Q: The target is the addiction module toxin RelE, from Bacteria candidate phyla: MKFIYTKGFQKSFEKLSPKQQSQVENTLKKFALDPLNIMLKNHALHGKLTGFRAIKAANDLRIVFREEQGYIFVVLINVGTHNQIY

The starting binder is a nanobody, numbered sequentially rather than by an antibody scheme: QVQLQESGGGLVQAGGSLRLSCAASGRTSPLFAMGWFRQAPGKEREFVAAVVWILSETYNADSVKGRFTISRDNAKNTVSLQMNSLKPEDTAVYYCAAWRGGDVPGSEPDYWGQGTQVTVSS

Modelled complex:
């Protein structure tokens, strides 16, 4: 699995607290090992985010992504709280 | 803006070792990756190595795998390139580079250093 870090994702990531950044990093490690790990709550998004997916990094912290070629490539689109994402 | 300053270049005999360093200064918070490219006379600039802040992922060009090791010092936004088993073909100007996003190393870096000469004599 290869992560592609969009500039939008990086801008949102840099605004997170150090604790939140650590939570995202740990979540991406688990995601790279098993993108279908039930604890990640990996699910498709709808509406204006149709075509993207989300995983849960913490209680109110989500990572928005798009996968390609069966998770060979994962494009990280955004990260943030529920209100920041939609 | 971001400024990148290389150090550690010089002349070394084949089979020897050299350690390059690059320090980022200025508005460095948006940086998420740093790395090295090199350009020999009459050739195109080519990728050497990079490290991404998230997960500490590293990438090496095939020509330097097993010989060069990139490392990061998070406290100073500094990367180092340990170059072992140097060959005359490693002779080039080595440029530090930094990314704010994209496909590392495939995307064009956002910032470049001035370059440091590495010369490997036979």
């Amino acid at each position: 699995m290869k992560f592609i870090y969009t500039k939008g994702f990086q801008k949102s990531f840099e605004k997170l607290s150090p604790k939140q950044q650590s939570q995202v990093e740990n979540t991406l490690k688990k995601f790279a090992l098993d993108p279908l790990n039930i604890m990640l709550k990996n699910h498709a998004l709808h509406g204006k985010l149709t075509g993207f997916r989300a995983i849960k990094a913490a209680n109110d912290l989500r990572i928005v992504f798009r996968e390609e070629q069966g998770y060979i490539f994962v494009v990280l689109i955004n990260v943030g709280t529920h209100n920041q994402i939609y | 803006q971001v400024q990148l300053q290389e150090s550690g270049g010089g002349l070394v005999q084949a089979g020897g070792s050299l350690r390059l360093s690059c320090a980022a200064s200025g508005r460095t918070s948006p940086l998420f990756a740093m790395g090295w490219f090199r350009q020999a006379p009459g050739k195109e600039r080519e990728f050497v190595a990079a490290v991404v802040w998230i997960l500490s992922e590293t990438y090496n060009a095939d020509s330097v795998k097993g010989r060069f090791t990139i490392s990061r010092d998070n406290a100073k936004n500094t990367v180092s390139l340990q170059m072992n088993s140097l060959k005359p073909e490693d002779t080039a100007v080595y440029y530090c580079a930094a990314w704010r996003g994209g496909d590392v190393p495939g995307s064009e870096p956002d910032y470049w250093g001035q370059g440091t000469q590495v010369t490997v004599s036979s």

Where do they meet?

A: All structures and binding effects here are computed, not measured. The site spans the target's first strand, Lys2 to Tyr5, and nearby helices. Binder Phe32, Val52 and Ile54 surround target Tyr5, which hydrogen-bonds to binder Glu57 and Gly102. Binder Leu55 rests against target Phe3, Glu25, Leu28 and Lys29, while Asp103 and Asp110 form salt bridges with target Lys2 and Lys7, respectively.

Q: Could p.Phe32His with p.Gly102Phe cost the binder some grip?

A: Yes, the predicted grip loosens. Binder Phe32 lay against target Tyr5 and Gln10, and Gly102 bonded to Tyr5 backbone to backbone. The mutant cannot be placed reliably, so either mutation could be responsible.

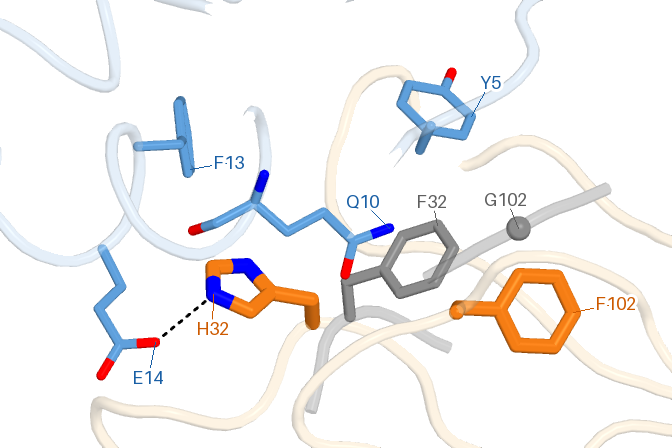
p.Phe32His and p.Gly102Phe near target Tyr5 and Gln10, with old side chains gray, new ones orange and target residues blue. Throughout, dashed lines are the polar contacts of just the one model drawn; the description keeps to bonds found in a majority of the models.

Q: Predict the outcome of p.Leu55Pro with p.Val104Thr on complex formation.

A: It is predicted to be disfavoured, with no dependable pose. Binder Val104 only grazed target Lys2, but proline may fill Leu55's place beside target Phe3 and Leu28 poorly.

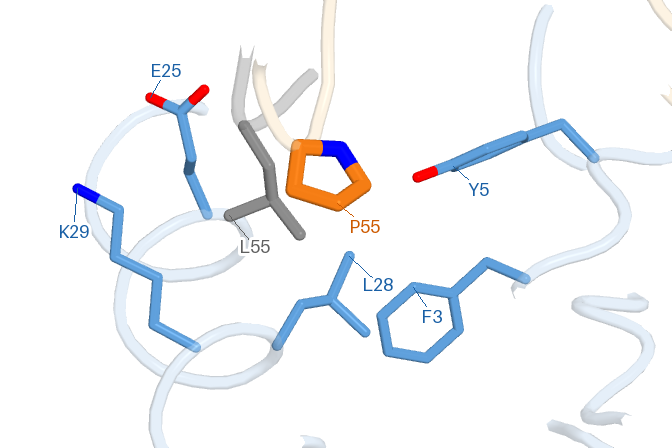
p.Leu55Pro overlaid on the earlier pose, near target Phe3 and Leu28.

Q: Is p.Phe32Ile with p.Trp53Lys neutral for binding?

A: No, it's predicted to be highly beneficial, and becomes the running best. Binder Trp53 had no steady contact, whereas Lys53 forms a salt bridge with target Glu25, a plausible source of the gain. Ile32 keeps target Tyr5 but releases Gln10, which binder Arg100 now touches.

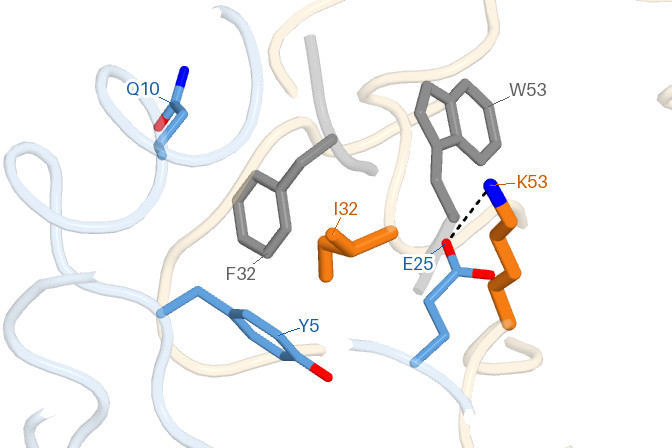
p.Phe32Ile and p.Trp53Lys near target Tyr5, Gln10 and Glu25.

Q: Does p.Ile54Ser with p.Arg100Leu reduce affinity?

A: Yes, predicted affinity falls sharply and the pose becomes uncertain. Binder Ile54 covered target Tyr5, Glu25 and Leu28, and Arg100 paired with target Glu14. Serine offers less nonpolar surface, and leucine no charge.

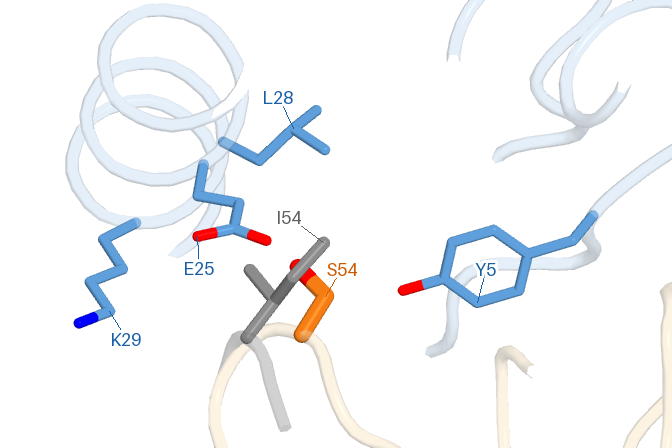
p.Ile54Ser near target Tyr5, Glu25 and Leu28.

Q: Does p.Arg100Ser with p.Val104Asp reduce binding?

A: Yes, greatly, in the prediction, and no clear pose emerges. Binder Val104 made a backbone hydrogen bond to target Lys2. Again the charge that paired with target Glu14 is removed, a possible common cause.

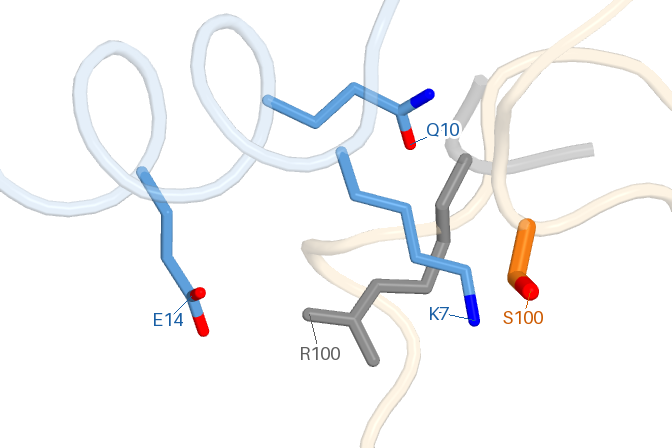
p.Arg100Ser near target Gln10 and Glu14.

Q: What is the net effect of p.Gly101Ala with p.Gly106Asp?

A: A predicted net gain, giving a new running best. Binder Gly101 only brushed target Tyr5 and Gln10; alanine's methyl now meets target Lys7. Binder Pro30 and Arg100 gain backbone hydrogen bonds to Gln10. Position 106 makes no steady contact either way, though an indirect contribution remains possible.

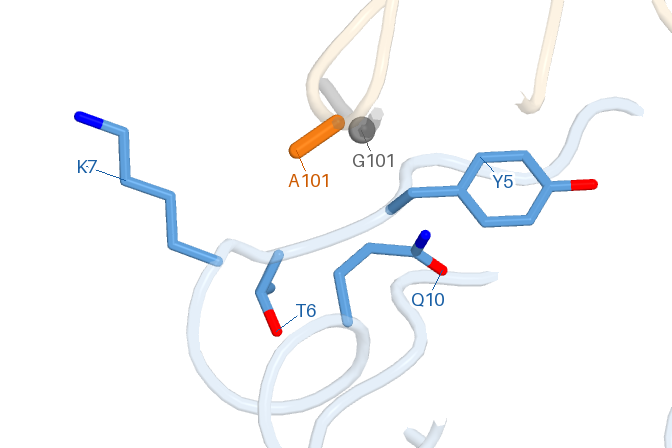
p.Gly101Ala near target Lys7 and Gln10.

Q: Could p.Ser29Gly with p.Gly102Gln cost some grip?

A: Yes, the modelled grip loosens greatly, leaving the placement unresolved. Binder Ser29 hardly reached target Phe13 and Gln21, so I suspect a side chain at 102 obstructs the backbone bond to target Tyr5.

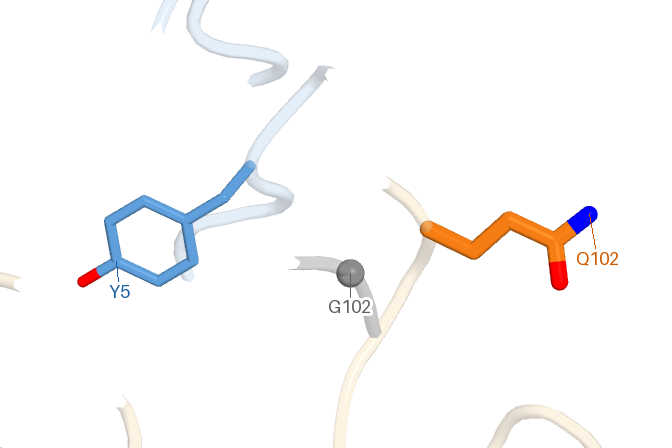
p.Gly102Gln beside target Tyr5.

Q: How should p.Ile32Phe with p.Leu55Val affect complex formation?

A: It is predicted to be strongly disfavoured, without a trustworthy pose. Phe32, replacing isoleucine against target Tyr5, was accommodated in the starting binder. Valine may be too short for Leu55's contacts with target Phe3 and Ala32.

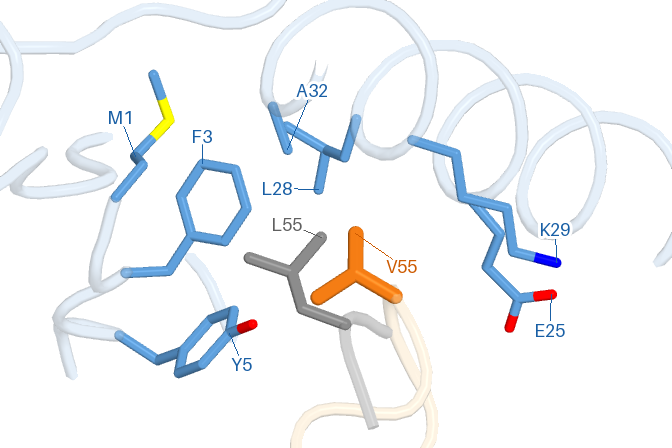
p.Leu55Val near target Phe3 and Ala32.

Q: Is p.Ser29Thr with p.Gly102Ser a neutral change?

A: No, it's predicted to be very detrimental, and the pose is unreliable. Binder position 29 was peripheral, which suggests that even serine is unwelcome where Gly102 meets target Tyr5.

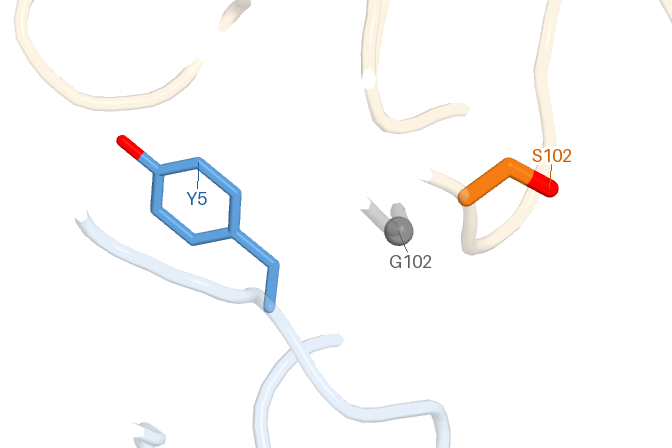
p.Gly102Ser beside target Tyr5.

Q: Does p.Pro30Leu with p.Ile32Tyr reduce affinity?

A: Yes, computed affinity drops steeply, with no settled arrangement. Binder Pro30 bonded through its backbone to target Gln10 and leaned on Glu14. Losing its rigidity might unsettle CDR1, or tyrosine might crowd target Tyr5.

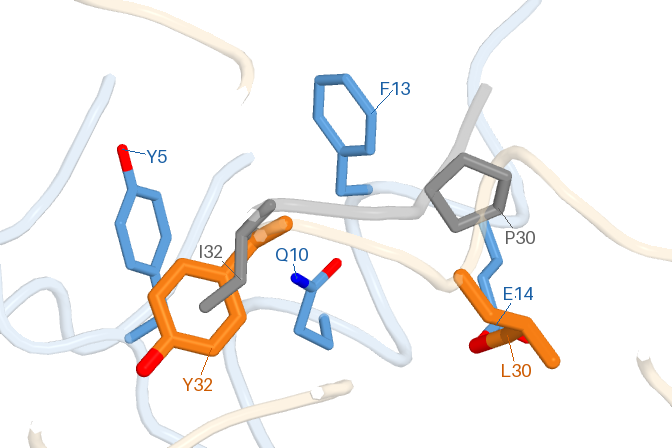
p.Pro30Leu and p.Ile32Tyr near target Tyr5, Gln10 and Glu14.

Q: Does p.Val52Phe with p.Leu55Ile reduce binding?

A: Yes, a large reduction is predicted, and the binder's position is unclear. Its Val52 just skimmed target Tyr5, where phenylalanine may not fit. Isoleucine branches earlier than leucine and may suit target Phe3 and Ala32 less well.

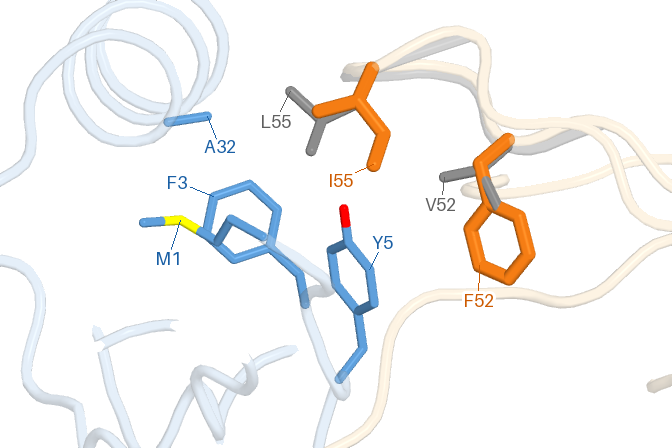
p.Leu55Ile and p.Val52Phe overlaid on the earlier pose, near target Phe3, Tyr5 and Ala32.

Q: What is the net effect of p.Tyr59His with p.Asp103Asn?

A: A large predicted net loss. Binder Asn103 still touches target Ile4 but, being uncharged, loses Asp103's salt bridge to Lys2, the likeliest cause. His59 also gives up tyrosine's faint contact with that lysine.

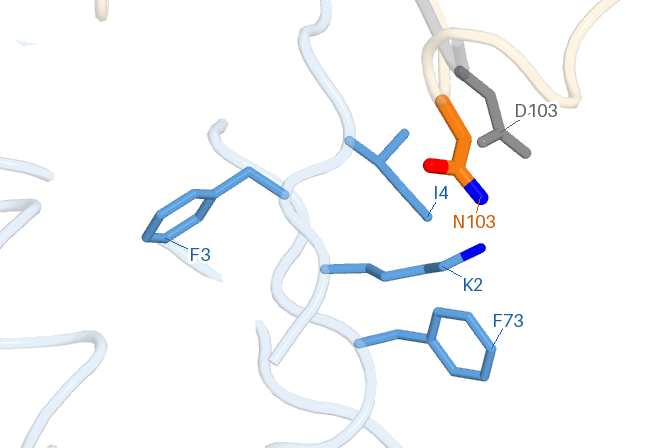
p.Asp103Asn near target Lys2 and Ile4.

Q: Could p.Ser29Leu with p.Ile54Leu cost some grip?

A: Yes, the grip is expected to loosen. Binder Leu29 loses serine's marginal contacts, while Leu54 keeps target Phe3 and Glu25 and adds Leu28. The contacts don't readily explain the loss.

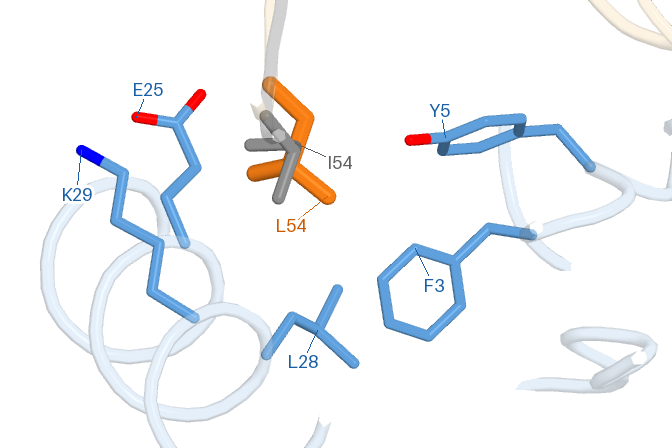
p.Ile54Leu near target Phe3, Glu25 and Leu28.

Q: Predict the outcome of p.Ile32Pro with p.Glu57Asp.

A: Complex formation is predicted to be heavily disfavoured. The pose shifts: binder Pro32 loses isoleucine's contact with target Tyr5, which Asp57 now hydrogen-bonds, whereas Glu57 only grazed target Met1 and Lys2. Binder Lys53 trades target Glu25 for Glu14, and Pro30 loses its contacts. Proline may be distorting CDR1.

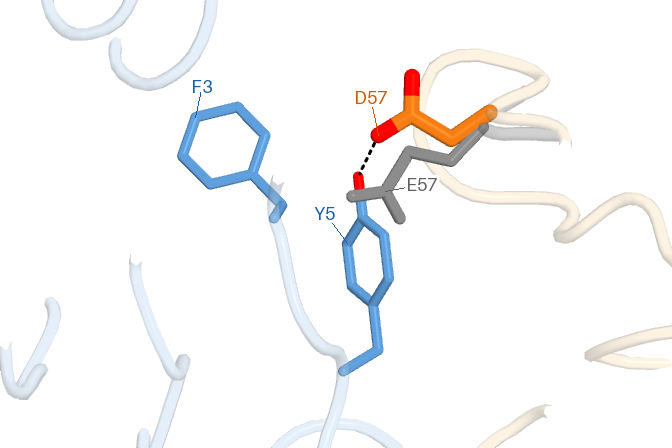
p.Glu57Asp near target Phe3 and Tyr5, with the old binder overlaid on the new pose.

Q: Is p.Ile54Leu with p.Gly102Ser neutral?

A: No, it's predicted to be severely detrimental, with no credible pose. Binder Leu54 could still be placed when paired with Leu29, so suspicion falls on Ser102 disturbing the bond to target Tyr5.

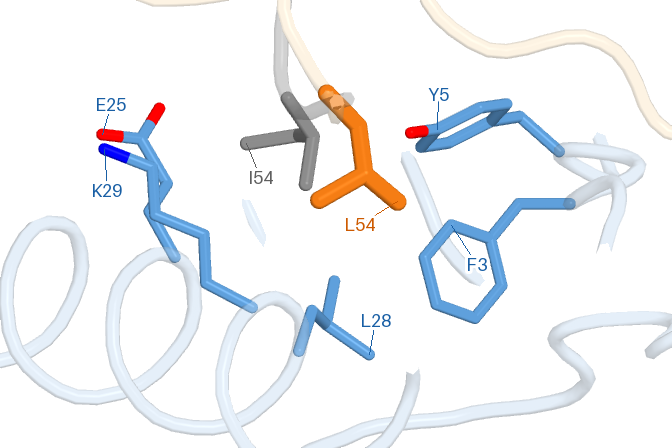
p.Ile54Leu overlaid on the earlier pose, near target Phe3 and Glu25.

Q: Does p.Val52Gly with p.Glu57Asp reduce affinity?

A: No, it raises predicted affinity, and this mutant becomes the running best. Both positions go from marginal contacts to no steady ones. Binder Ile54 exchanges target Phe3 for Lys29, and Tyr59 settles against target Lys2. Smaller side chains may let CDR2 seat better.

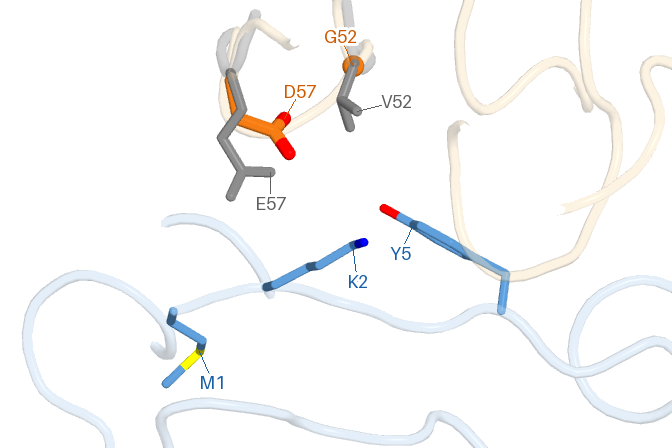
p.Glu57Asp and p.Val52Gly near target Met1, Lys2 and Tyr5.

Q: Does p.Tyr59Phe with p.Gly102Leu reduce binding?

A: Yes, predicted binding falls a long way and the pose is indeterminate. Binder position 59 keeps the ring that lay against target Lys2, so leucine crowding the backbone bond to target Tyr5 seems the likelier problem.

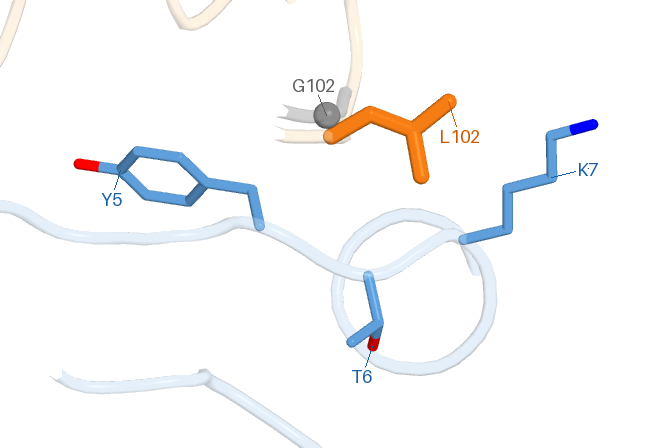
p.Gly102Leu near target Tyr5, Thr6 and Lys7.

Q: What is the net effect of p.Pro30Lys with p.Lys53Leu?

A: A large net loss is predicted, with no firm placement. The binder gives up both the proline beside target Gln10 and Glu14 and the charge that paired with target Glu25; either could matter.

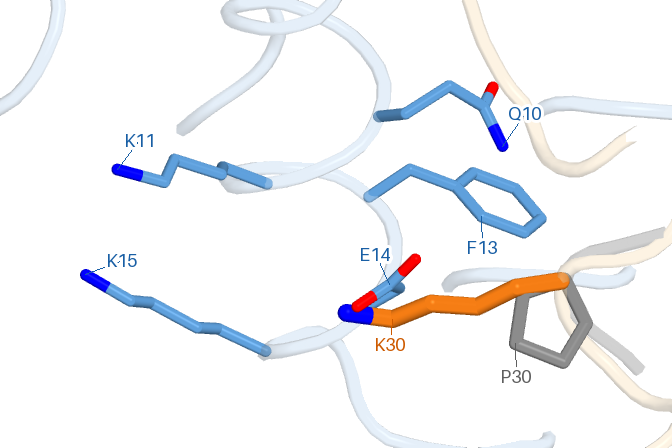
p.Pro30Lys overlaid on the earlier pose, near target Gln10 and Glu14.

Q: Could p.Lys53Trp with p.Leu55Gly cost some grip?

A: Yes, the modelled grip loosens badly. Binder Trp53 spreads over target Tyr5, Phe13, Glu25 and Leu28 but cannot form lysine's salt bridge. Gly55 abandons target Phe3 and Ala32, and the backbone bonds to target Gln10 disappear. The added aromatic contact apparently cannot compensate.

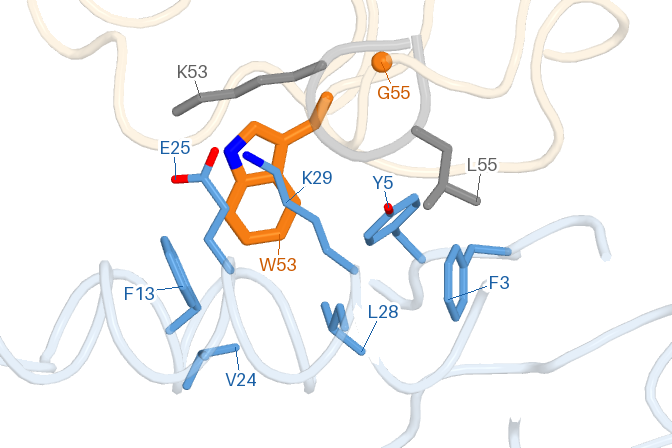
p.Lys53Trp and p.Leu55Gly near target Phe3, Tyr5, Phe13, Glu25 and Leu28.

Q: Which design is best overall?

A: The one carrying p.Phe32Ile, p.Val52Gly, p.Trp53Lys, p.Glu57Asp, p.Gly101Ala and p.Gly106Asp. It is predicted to bind far better than the start, with a confidently modelled interface: QVQLQESGGGLVQAGGSLRLSCAASGRTSPLIAMGWFRQAPGKEREFVAAVGKILSDTYNADSVKGRFTISRDNAKNTVSLQMNSLKPEDTAVYYCAAWRAGDVPDSEPDYWGQGTQVTVSS

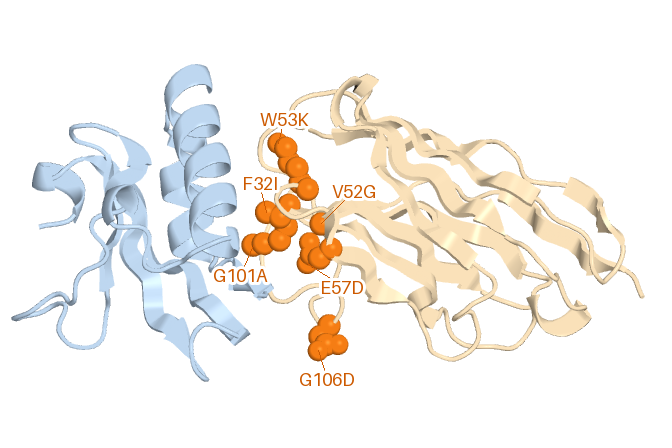
The final complex, with the target pale blue, the binder pale orange and side chains that differ from the start as orange spheres.

Q: What does this target want from a binder?

A: The predictions favour complementary charges: binder Lys53 for target Glu25, Arg100 for Glu14, and Asp103 for Lys2. They favour nonpolar side chains too: binder Ile32 and Ile54 around target Tyr5, Leu55 against Phe3 and Ala32, and a small Ala101 beside Lys7. Backbone bonds complete the fit, from binder Gly102 to target Tyr5, Val104 to Lys2, and Pro30 and Arg100 to Gln10.

Mutations always came in pairs, so individual roles are inferred. Still, the predictions argue against any side chain at binder position 102, neutralising those charges, replacing Pro30 or Leu55, or adding bulk at 52.